The target is UPF0235 protein DCX07_04440, from Planctomycetota: MRQQAGGVVVAVKAVPGASRDRVVGVLGDCLKIATSTAAEKGKANRALAAALADVLGVSPKSVELVSGPTSPRKEFLVTGLSADEARRRLTEA

The starting antibody Fv, numbered sequentially along each chain, is: VH: QVQLVQSGAEVKKPGASVKVSCKAFGYTIGDHDLHWVRQAPGQGLEWVGWIFRRDDDTNYAQKFQGRVTMTRDTSISTAYMELSRLRSDDTAVYYCARYKLLINGFDIWGQGTMVTVSS VL: DIQMTQSPSSVSASVGDRVTIACRASESISSNLNWYQQRPGKAPQLLIYAASRLQSGVPSRFSGSGSGTDFTLTINSLQPEDFATYYCQQSYGDVVTFGGGTKLEIK

Modelled complex:
Amino acid sequence: MRQQAGGVVVAVKAVPGASRDRVVGVLGDCLKIATSTAAEKGKANRALAAALADVLGVSPKSVELVSGPTSPRKEFLVTGLSADEARRRLTEA
Amino acid sequence: QVQLVQSGAEVKKPGASVKVSCKAFGYTIGDHDLHWVRQAPGQGLEWVGWIFRRDDDTNYAQKFQGRVTMTRDTSISTAYMELSRLRSDDTAVYYCARYKLLINGFDIWGQGTMVTVSS
Amino acid sequence: DIQMTQSPSSVSASVGDRVTIACRASESISSNLNWYQQRPGKAPQLLIYAASRLQSGVPSRFSGSGSGTDFTLTINSLQPEDFATYYCQQSYGDVVTFGGGTKLEIK
């Protein structure tokens, strides 16, 4: 995770999941997000953003894809949250 | 102090069911994913499945699909694992364990519940 | 599913010895490998996470290394309390897998 003006940039890696999209752990400096929405890239990106918002306790509207729309590694900007606070919430998850 | 405290040992006959409880102290049980792991006597650790944080969704190891049910009652800070149609090779110590996302693993384990299945 | 293979299945050693335990994943898991210690009659306890990071309170004589598929746990100067069984573990997606365990016995 890296601090930016107005928020934090979070790196994400999508992995296979069962029934619901959710953060399931880490891979290097990426969050692993298990996703059931493998077939459509737009739906997958929205599902990843929603899972990230859920684990951080923020509105989905605060989560914006900023890198890697077609890549298995993506970056999301989470607005209104510092890198330190994001890490704290993830440590407690 | 954070801990998980499990229900006591159970002796069952083949074909019966068992329901093991796991009570959380020092944290809110629904804030973390909770996993169940078993260990047959003299054997290694075997993952059974998990119940997801904040909701009732679950994921079970394939060999337990159809026989295991994991639930949670957050009002009493307690999770449950029920295993049905027991057979002798289900004899094991069953552990609940708290999953931490940044570890990819388990930082707190219950003390274990011995379930013995014998004819 | 990813299979985790530990070796050896058991090792006999003396206090003060250096012991190395291996864990191999059937496919790359990056550095997502944990080690647990289980003393007889007790629940497992987390020892090392992310291949090489010591959990709080774990003595520095324990170390972990590796990435990809091959990982090791090293105990540099065995103490009496280190005689236990050691397990590696990974998680991928919704699935968790343990190695078969390595029993460390006093010689």
């Amino acid at each position: 995770m890296r601090q930016q003006a107005g928020g934090v940039v979070v790196a994400v890696k999508a992995v296979p999941g069962a029934s619901r999209d959710r953060v399931v752990g880490v891979l290097g400096d990426c969050l692993k997000i298990a996703t059931s929405t493998a077939a459509e890239k737009g739906k997958a990106n929205r599902a990843l953003a929603a899972a990230l918002a859920d684990v951080l306790g923020v509105s989905p509207k605060s989560v914006e894809l900023v890198s890697g729309p077609t890549s298995p590694r993506k970056e999301f900007l989470v607005t209104g949250l510092s890198a330190d606070e994001a890490r704290r919430r993830l440590t407690e998850a | 102090q954070v801990q998980l405290v499990q229900s006591g040992a159970e002796v069952k006959k083949p074909g019966a069911s068992v329901k093991v409880s796991c009570k959380a102290f020092g944290y809110t049980i629904g804030d973390h994913d909770l996993h169940w792991v078993r260990q047959a006597p003299g054997q290694g650790l075997e993952w059974v499945g998990w119940i997801f944080r904040r909701d009732d969704d679950t994921n079970y190891a394939q060999k337990f699909q159809g026989r295991v049910t994991m639930t949670r009652d957050t009002s009493i800070s307690t999770a449950y694992m029920e295993l049905s149609r027991l057979r002798s090779d289900d004899t094991a110590v069953y552990y609940c364990a708290r999953y931490k996302l940044l570890i990819n693993g388990f930082d707190i384990w219950g003390q274990g519940t011995m379930v013995t299945v014998s004819s | 599913d990813i299979q985790m293979t530990q070796s050896p299945s058991s090792v006999s050693a003396s206090v003060g010895d250096r012991v190395t335990i291996a864990c191999r994943a059937s496919e790359s898991i990056s550095s997502n490998l944990n080690w647990y210690q289980q003393r007889p009659g007790k629940a497992p306890q987390l020892l090392i996470y992310a291949a090489s990071r010591l959990q709080s309170g774990v003595p520095s004589r324990f170390s972990g290394s590796g990435s990809g598929t091959d990982f090791t746990l090293t105990i540099n100067s065995l103490q009496p309390e280190d005689f236990a069984t050691y397990y590696c573990q990974q998680s991928y997606g919704d699935v968790v897998t343990f190695g078969g365990g390595t029993k460390l016995e006093i010689k």

All structures and outcomes here are computed predictions, not laboratory measurements.

What happens when heavy-chain D57E lengthens a side chain salt-bridged to target R22, while heavy-chain L102Q replaces a leucine resting against target L90 and T91? Predicted affinity is much lower, and no reliable binding pose emerges. A polar amide may suit that hydrophobic contact poorly, but either substitution could be responsible.

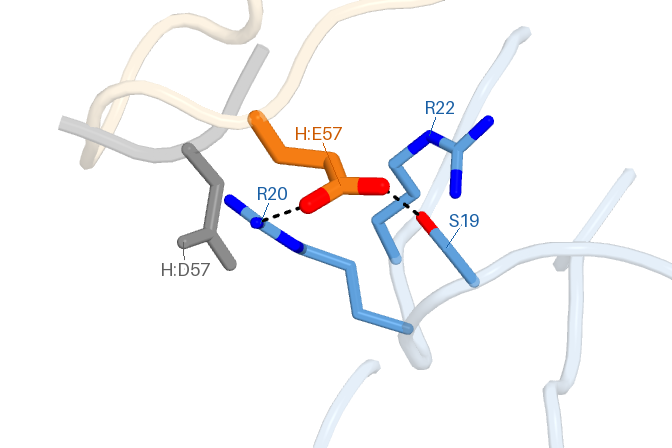
Heavy-chain D57E is shown with the old side chain gray, the new one orange, and target S19, R20 and R22 blue. Throughout, dashed lines are the polar contacts of just the one model drawn; some don't hold up in repeat predictions, and the text doesn't count them.

Light-chain N32 hydrogen-bonds to the backbone of target V26 and touches target L27, so what does N32Y do? It lowers predicted affinity and leaves the pose uncertain. The ring may be too bulky for this site.

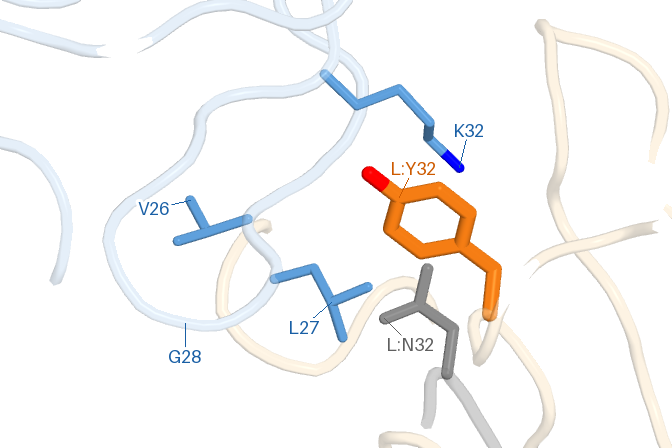
Light-chain N32Y appears with target V26, L27, G28 and K32.

What if light-chain N32F, at that same site, accompanies heavy-chain D55Y, which replaces an aspartate salt-bridged to target R20 and R22? Predicted affinity is much lower, with no dependable pose. Crowding by the phenyl ring and loss of charge beside two arginines are both plausible causes.

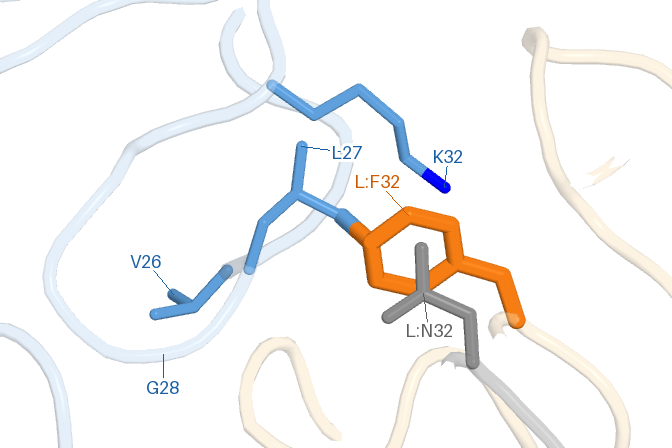
Light-chain N32F appears with target V26, L27, G28 and K32.

Heavy-chain R53 hydrogen-bonds to the backbone of target V23, and light-chain Y92 lies against target V15 and P16. How does a variant with R53D and Y92R fare? Its predicted affinity is far lower, and its placement is unclear. Reversing one charge and putting another against nonpolar residues could each be costly.

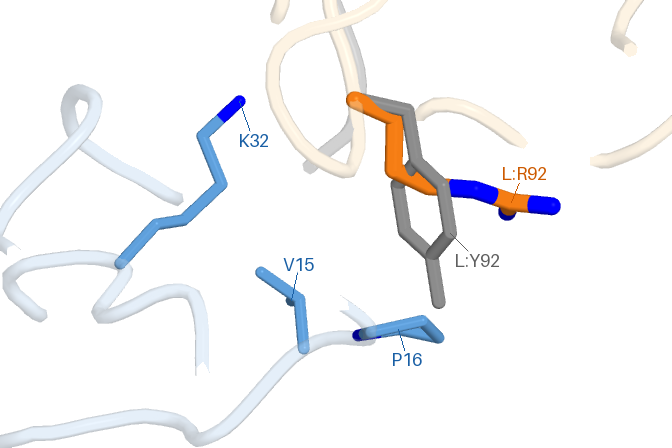
Light-chain Y92R is laid onto the earlier design's pose beside target V15, P16 and K32.

What follows from heavy-chain L102G alone, at the contact with target L90 and T91? Predicted affinity drops sharply, and no convincing pose remains. Glycine has no side chain, which suggests that this position needs nonpolar bulk, though a more flexible loop could also matter.

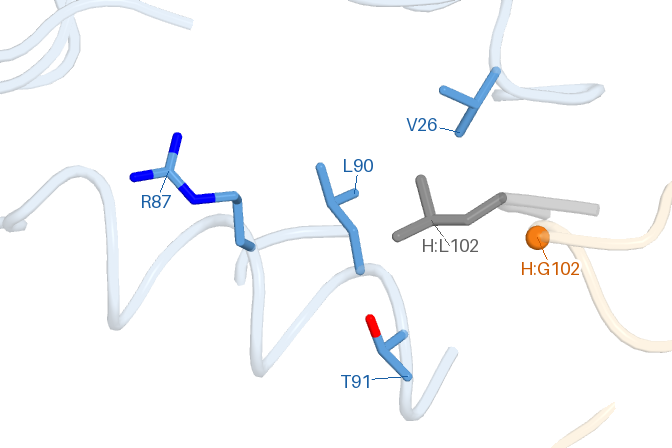
Heavy-chain L102G is drawn with target V26, R87, L90 and T91.

Light-chain D94 touches target G17 and A18 and hydrogen-bonds to the latter's backbone. What does D94M bring? Predicted affinity is higher, and this variant replaces the start as the working design. Methionine gives up the hydrogen bond but keeps both neighbors and reaches target A34, so it probably suits this nonpolar patch better. Elsewhere, heavy-chain D57 gains a hydrogen bond to target S19, and light-chain N32 gains packing against target V26 and a bond to the backbone of target G28.

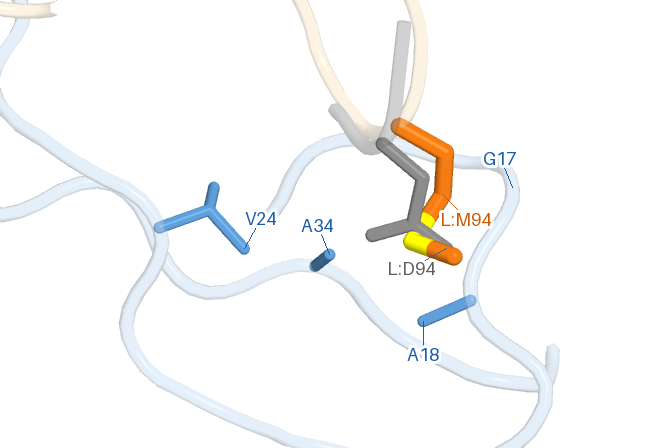
Light-chain D94M is drawn with target G17, A18, V24 and A34.

How does heavy-chain L102M affect the site beside target L90 and T91? Predicted affinity is about the same, so the working design keeps leucine. Methionine touches target V26 and L90, while light-chain N32 loses its two new contacts. One sizable hydrophobic side chain seems able to stand in for another.

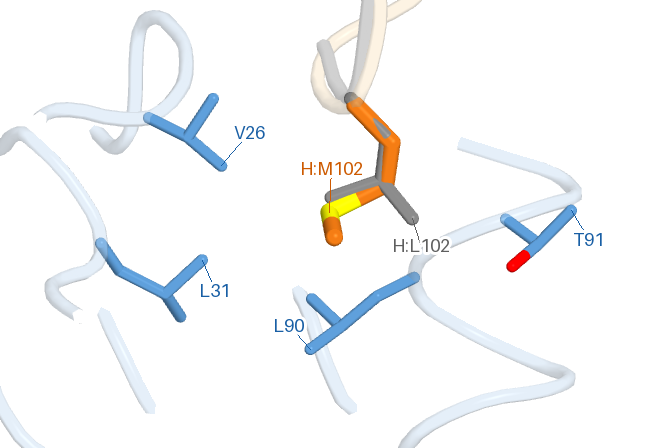
Heavy-chain L102M appears with target V26, L31, L90 and T91.

Suppose heavy-chain L102M is paired with light-chain N32L, replacing the asparagine that contacts target V26 and G28. What then? Predicted affinity hardly changes, and neither substitution is kept. Methionine again meets target V26 and L90, and the new leucine lies against target L27. This suggests that the aromatics at light-chain 32 were hampered more by size or shape than by losing the amide.

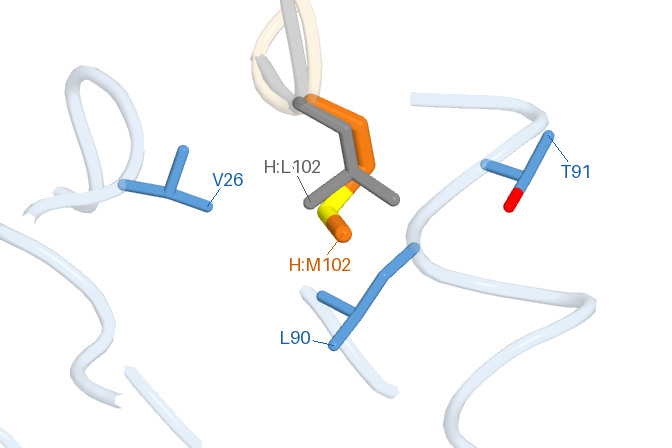
Heavy-chain L102M appears with target V26, L90 and T91.

Heavy-chain R54 now only grazes target D54, while light-chain Y92 still rests on target V15 and P16. What do R54N and Y92W do together? They give lower predicted affinity. The asparagine finds no lasting partner, and the tryptophan lies against target K13 and L27 instead. Lost charge attraction or the relocated ring may outweigh contacts gained elsewhere, including a backbone hydrogen bond between heavy-chain L101 and target V26.

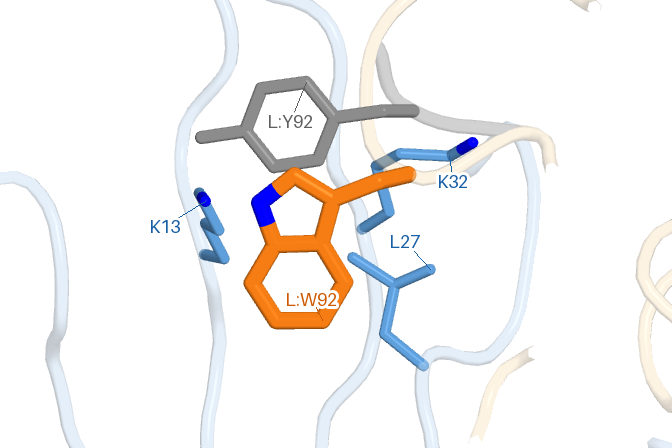
Light-chain Y92W is shown with target K13, L27 and K32, the old binder laid onto the new pose.

Heavy-chain D33 has no consistent contact with the target, so what is the effect of D33E? Predicted affinity is much lower, and the pose becomes unreliable. The contacts do not explain why one extra methylene costs so much.

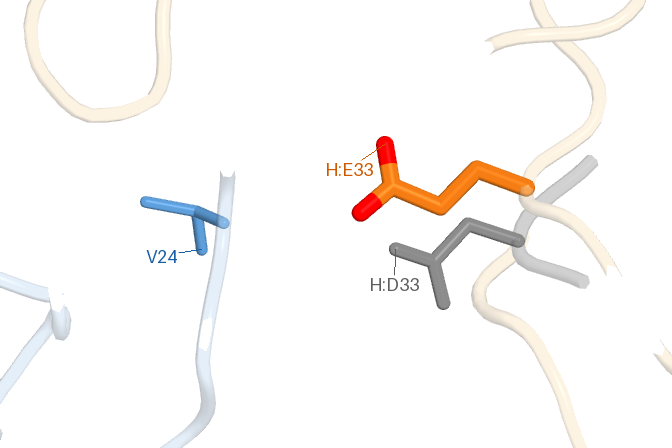
Heavy-chain D33E is drawn with target V24.

What about light-chain G93N, where glycine just brushes target V15, P16 and V24? Predicted affinity rises, and the substitution joins the working design. The asparagine itself only skims target K32, but the backbone of light-chain Y92 now hydrogen-bonds to that lysine. The benefit may come from a repositioned loop, even though light-chain Y92 leaves target V15 and light-chain N32 also loses contacts.

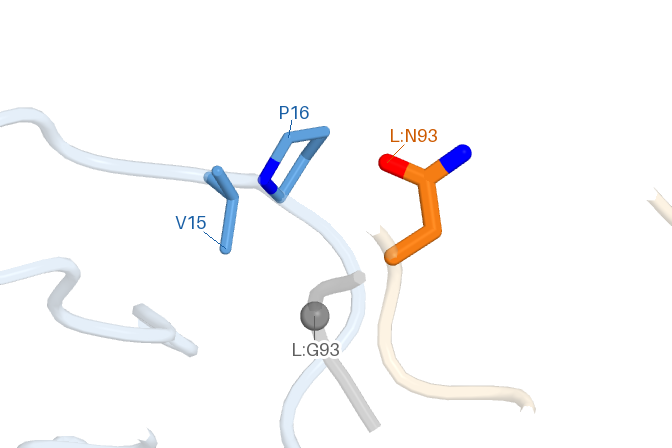
Light-chain G93N is drawn with target V15 and P16.

Heavy-chain Y99 hydrogen-bonds to the backbone of target V24. How does Y99L fare? Predicted affinity is far lower, with no trustworthy pose. Leucine has neither the reach nor the hydroxyl of tyrosine, so it probably gives up an anchor on this target strand.

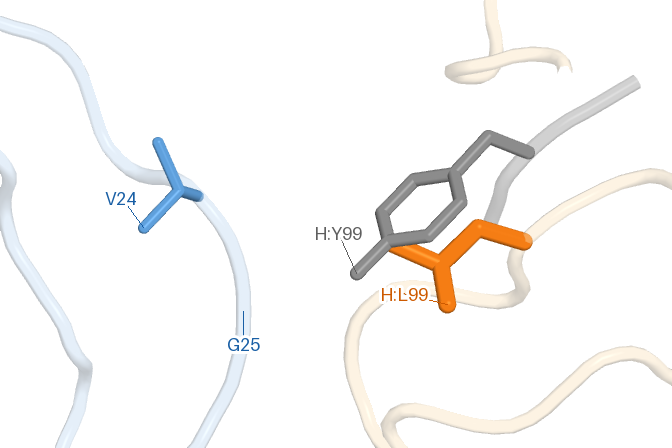
Heavy-chain Y99L appears with target V24 and G25.

With light-chain M94 now resting on target V24, what does M94E do? It makes predicted affinity much lower. Glutamate touches target A18 and V24, and heavy-chain D57 even gains a salt bridge to target R20. As with the original aspartate, the likely cost is shielding a charge from water against a nonpolar surface.

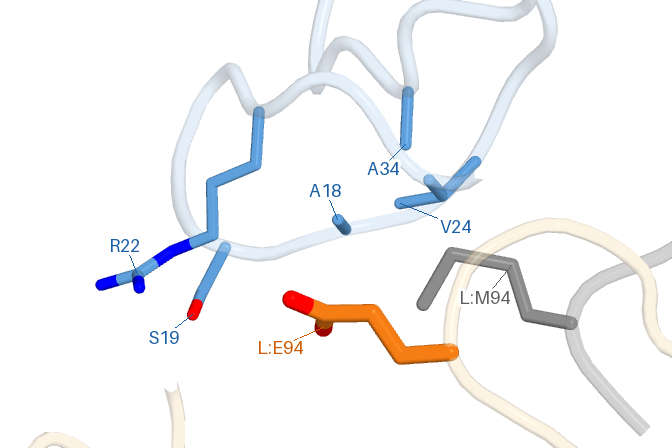
Light-chain M94E appears with target A18, S19, R22, V24 and A34.

Heavy-chain H32 touches target A93, while heavy-chain L101 lies along target V23, V24, G25 and A93 and shares a backbone hydrogen bond with that alanine. What comes of H32N with L101I? Predicted affinity is higher, and both enter the working design. The asparagine hydrogen-bonds to the backbone of target E92, and the isoleucine retains target V24, A93 and the backbone bond. The new polar contact or a better-fitting branch may offset packing lost by heavy-chain K100 and N104, but neither substitution is tested alone.

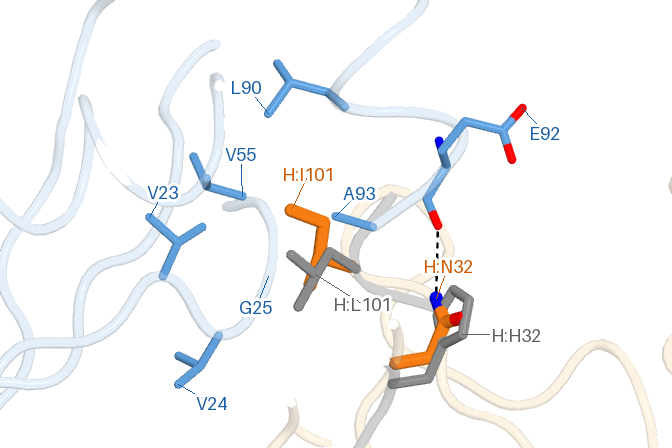
Heavy-chain L101I and H32N are shown with target residues including V23, V24, G25, E92 and A93.

In this background, what happens when heavy-chain D33E, at a position still without a steady partner, is combined with heavy-chain L102M, beside target L90 and T91? The pair yields higher predicted affinity and is carried forward. Glutamate forms a salt bridge with target R22, which heavy-chain D55 and D57 release, and methionine meets target V26 and L90. Heavy-chain W50 gains packing against target R20 and R22, while heavy-chain R53 loses its bond to target V23. Earlier, D33E alone was very costly and L102M alone was neutral, so the gain probably depends on their pairing or on the substitutions adopted since.

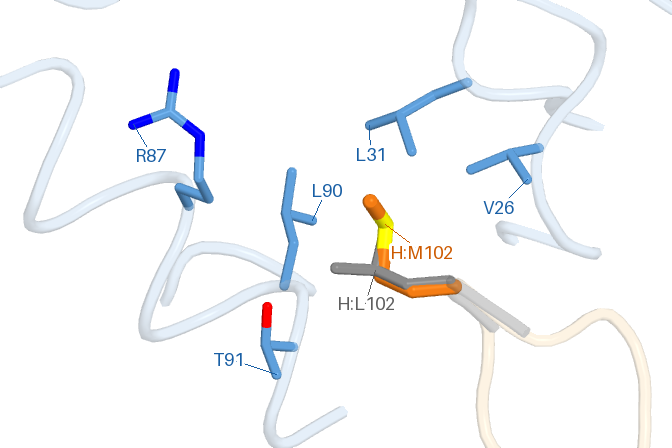
Heavy-chain L102M is drawn with target V26, L31, R87, L90 and T91.

Light-chain S91 makes only a glancing contact with target V24. What does S91W do? Predicted affinity falls steeply, and the working design keeps serine. The tryptophan's backbone hydrogen-bonds to target K32, but heavy-chain E33 loses its salt bridge and heavy-chain W50 shifts from target R20 and R22 to V24. Although some earlier contacts return, the large ring seems to disturb the arrangement around the arginines.

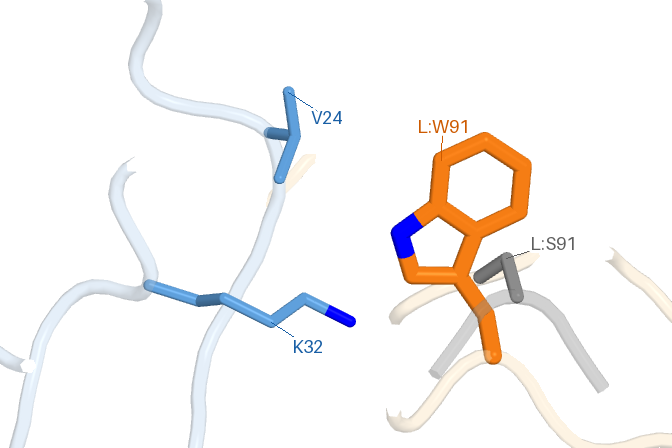
Light-chain S91W is drawn with target V24 and K32.

The best design overall carries heavy-chain H32N, D33E, L101I and L102M with light-chain G93N and D94M. Its interface is confidently modelled, and its predicted affinity is much higher than that of the start.

Its sequence is: VH: QVQLVQSGAEVKKPGASVKVSCKAFGYTIGDNELHWVRQAPGQGLEWVGWIFRRDDDTNYAQKFQGRVTMTRDTSISTAYMELSRLRSDDTAVYYCARYKIMINGFDIWGQGTMVTVSS VL: DIQMTQSPSSVSASVGDRVTIACRASESISSNLNWYQQRPGKAPQLLIYAASRLQSGVPSRFSGSGSGTDFTLTINSLQPEDFATYYCQQSYNMVVTFGGGTKLEIK

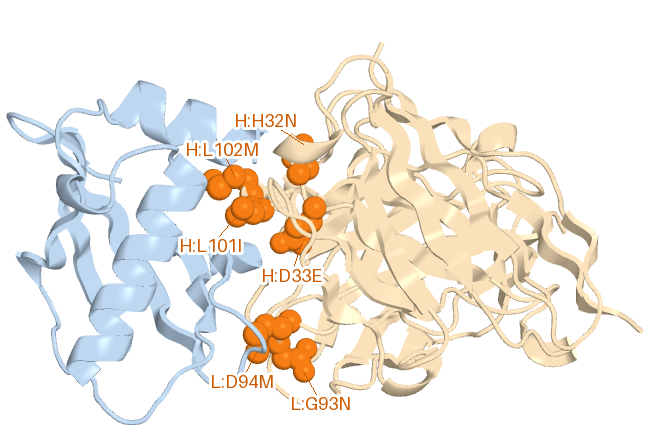
The final complex shows the target in pale blue and the binder in pale orange, with side chains that differ from the start as orange spheres.

Against this target, the predictions favor a heavy-chain loop that combines backbone hydrogen bonds with hydrophobic packing: tyrosine at 99 bonding to target V24, a branched nonpolar residue at 101 against target V23, G25 and A93, and leucine or methionine at 102 beside target L90. Around target R20 and R22, they favor the acidic heavy-chain E33, D55 and D57 with the aromatic W50 and F52, although E33 is favorable only in context and the two rings were never varied. Heavy-chain N32 bonds to the backbone of target E92, and heavy-chain R53 and R54 pair with target D54.

On the light chain, the predictions favor methionine at 94 against target A18, V24 and A34, asparagine at 93, and keeping tyrosine at 92 and the small serine at 91. They argue against acids at light-chain 94, large rings at light-chain 32 or 91, and removing the tyrosine at heavy-chain 99 or the nonpolar bulk at heavy-chain 102.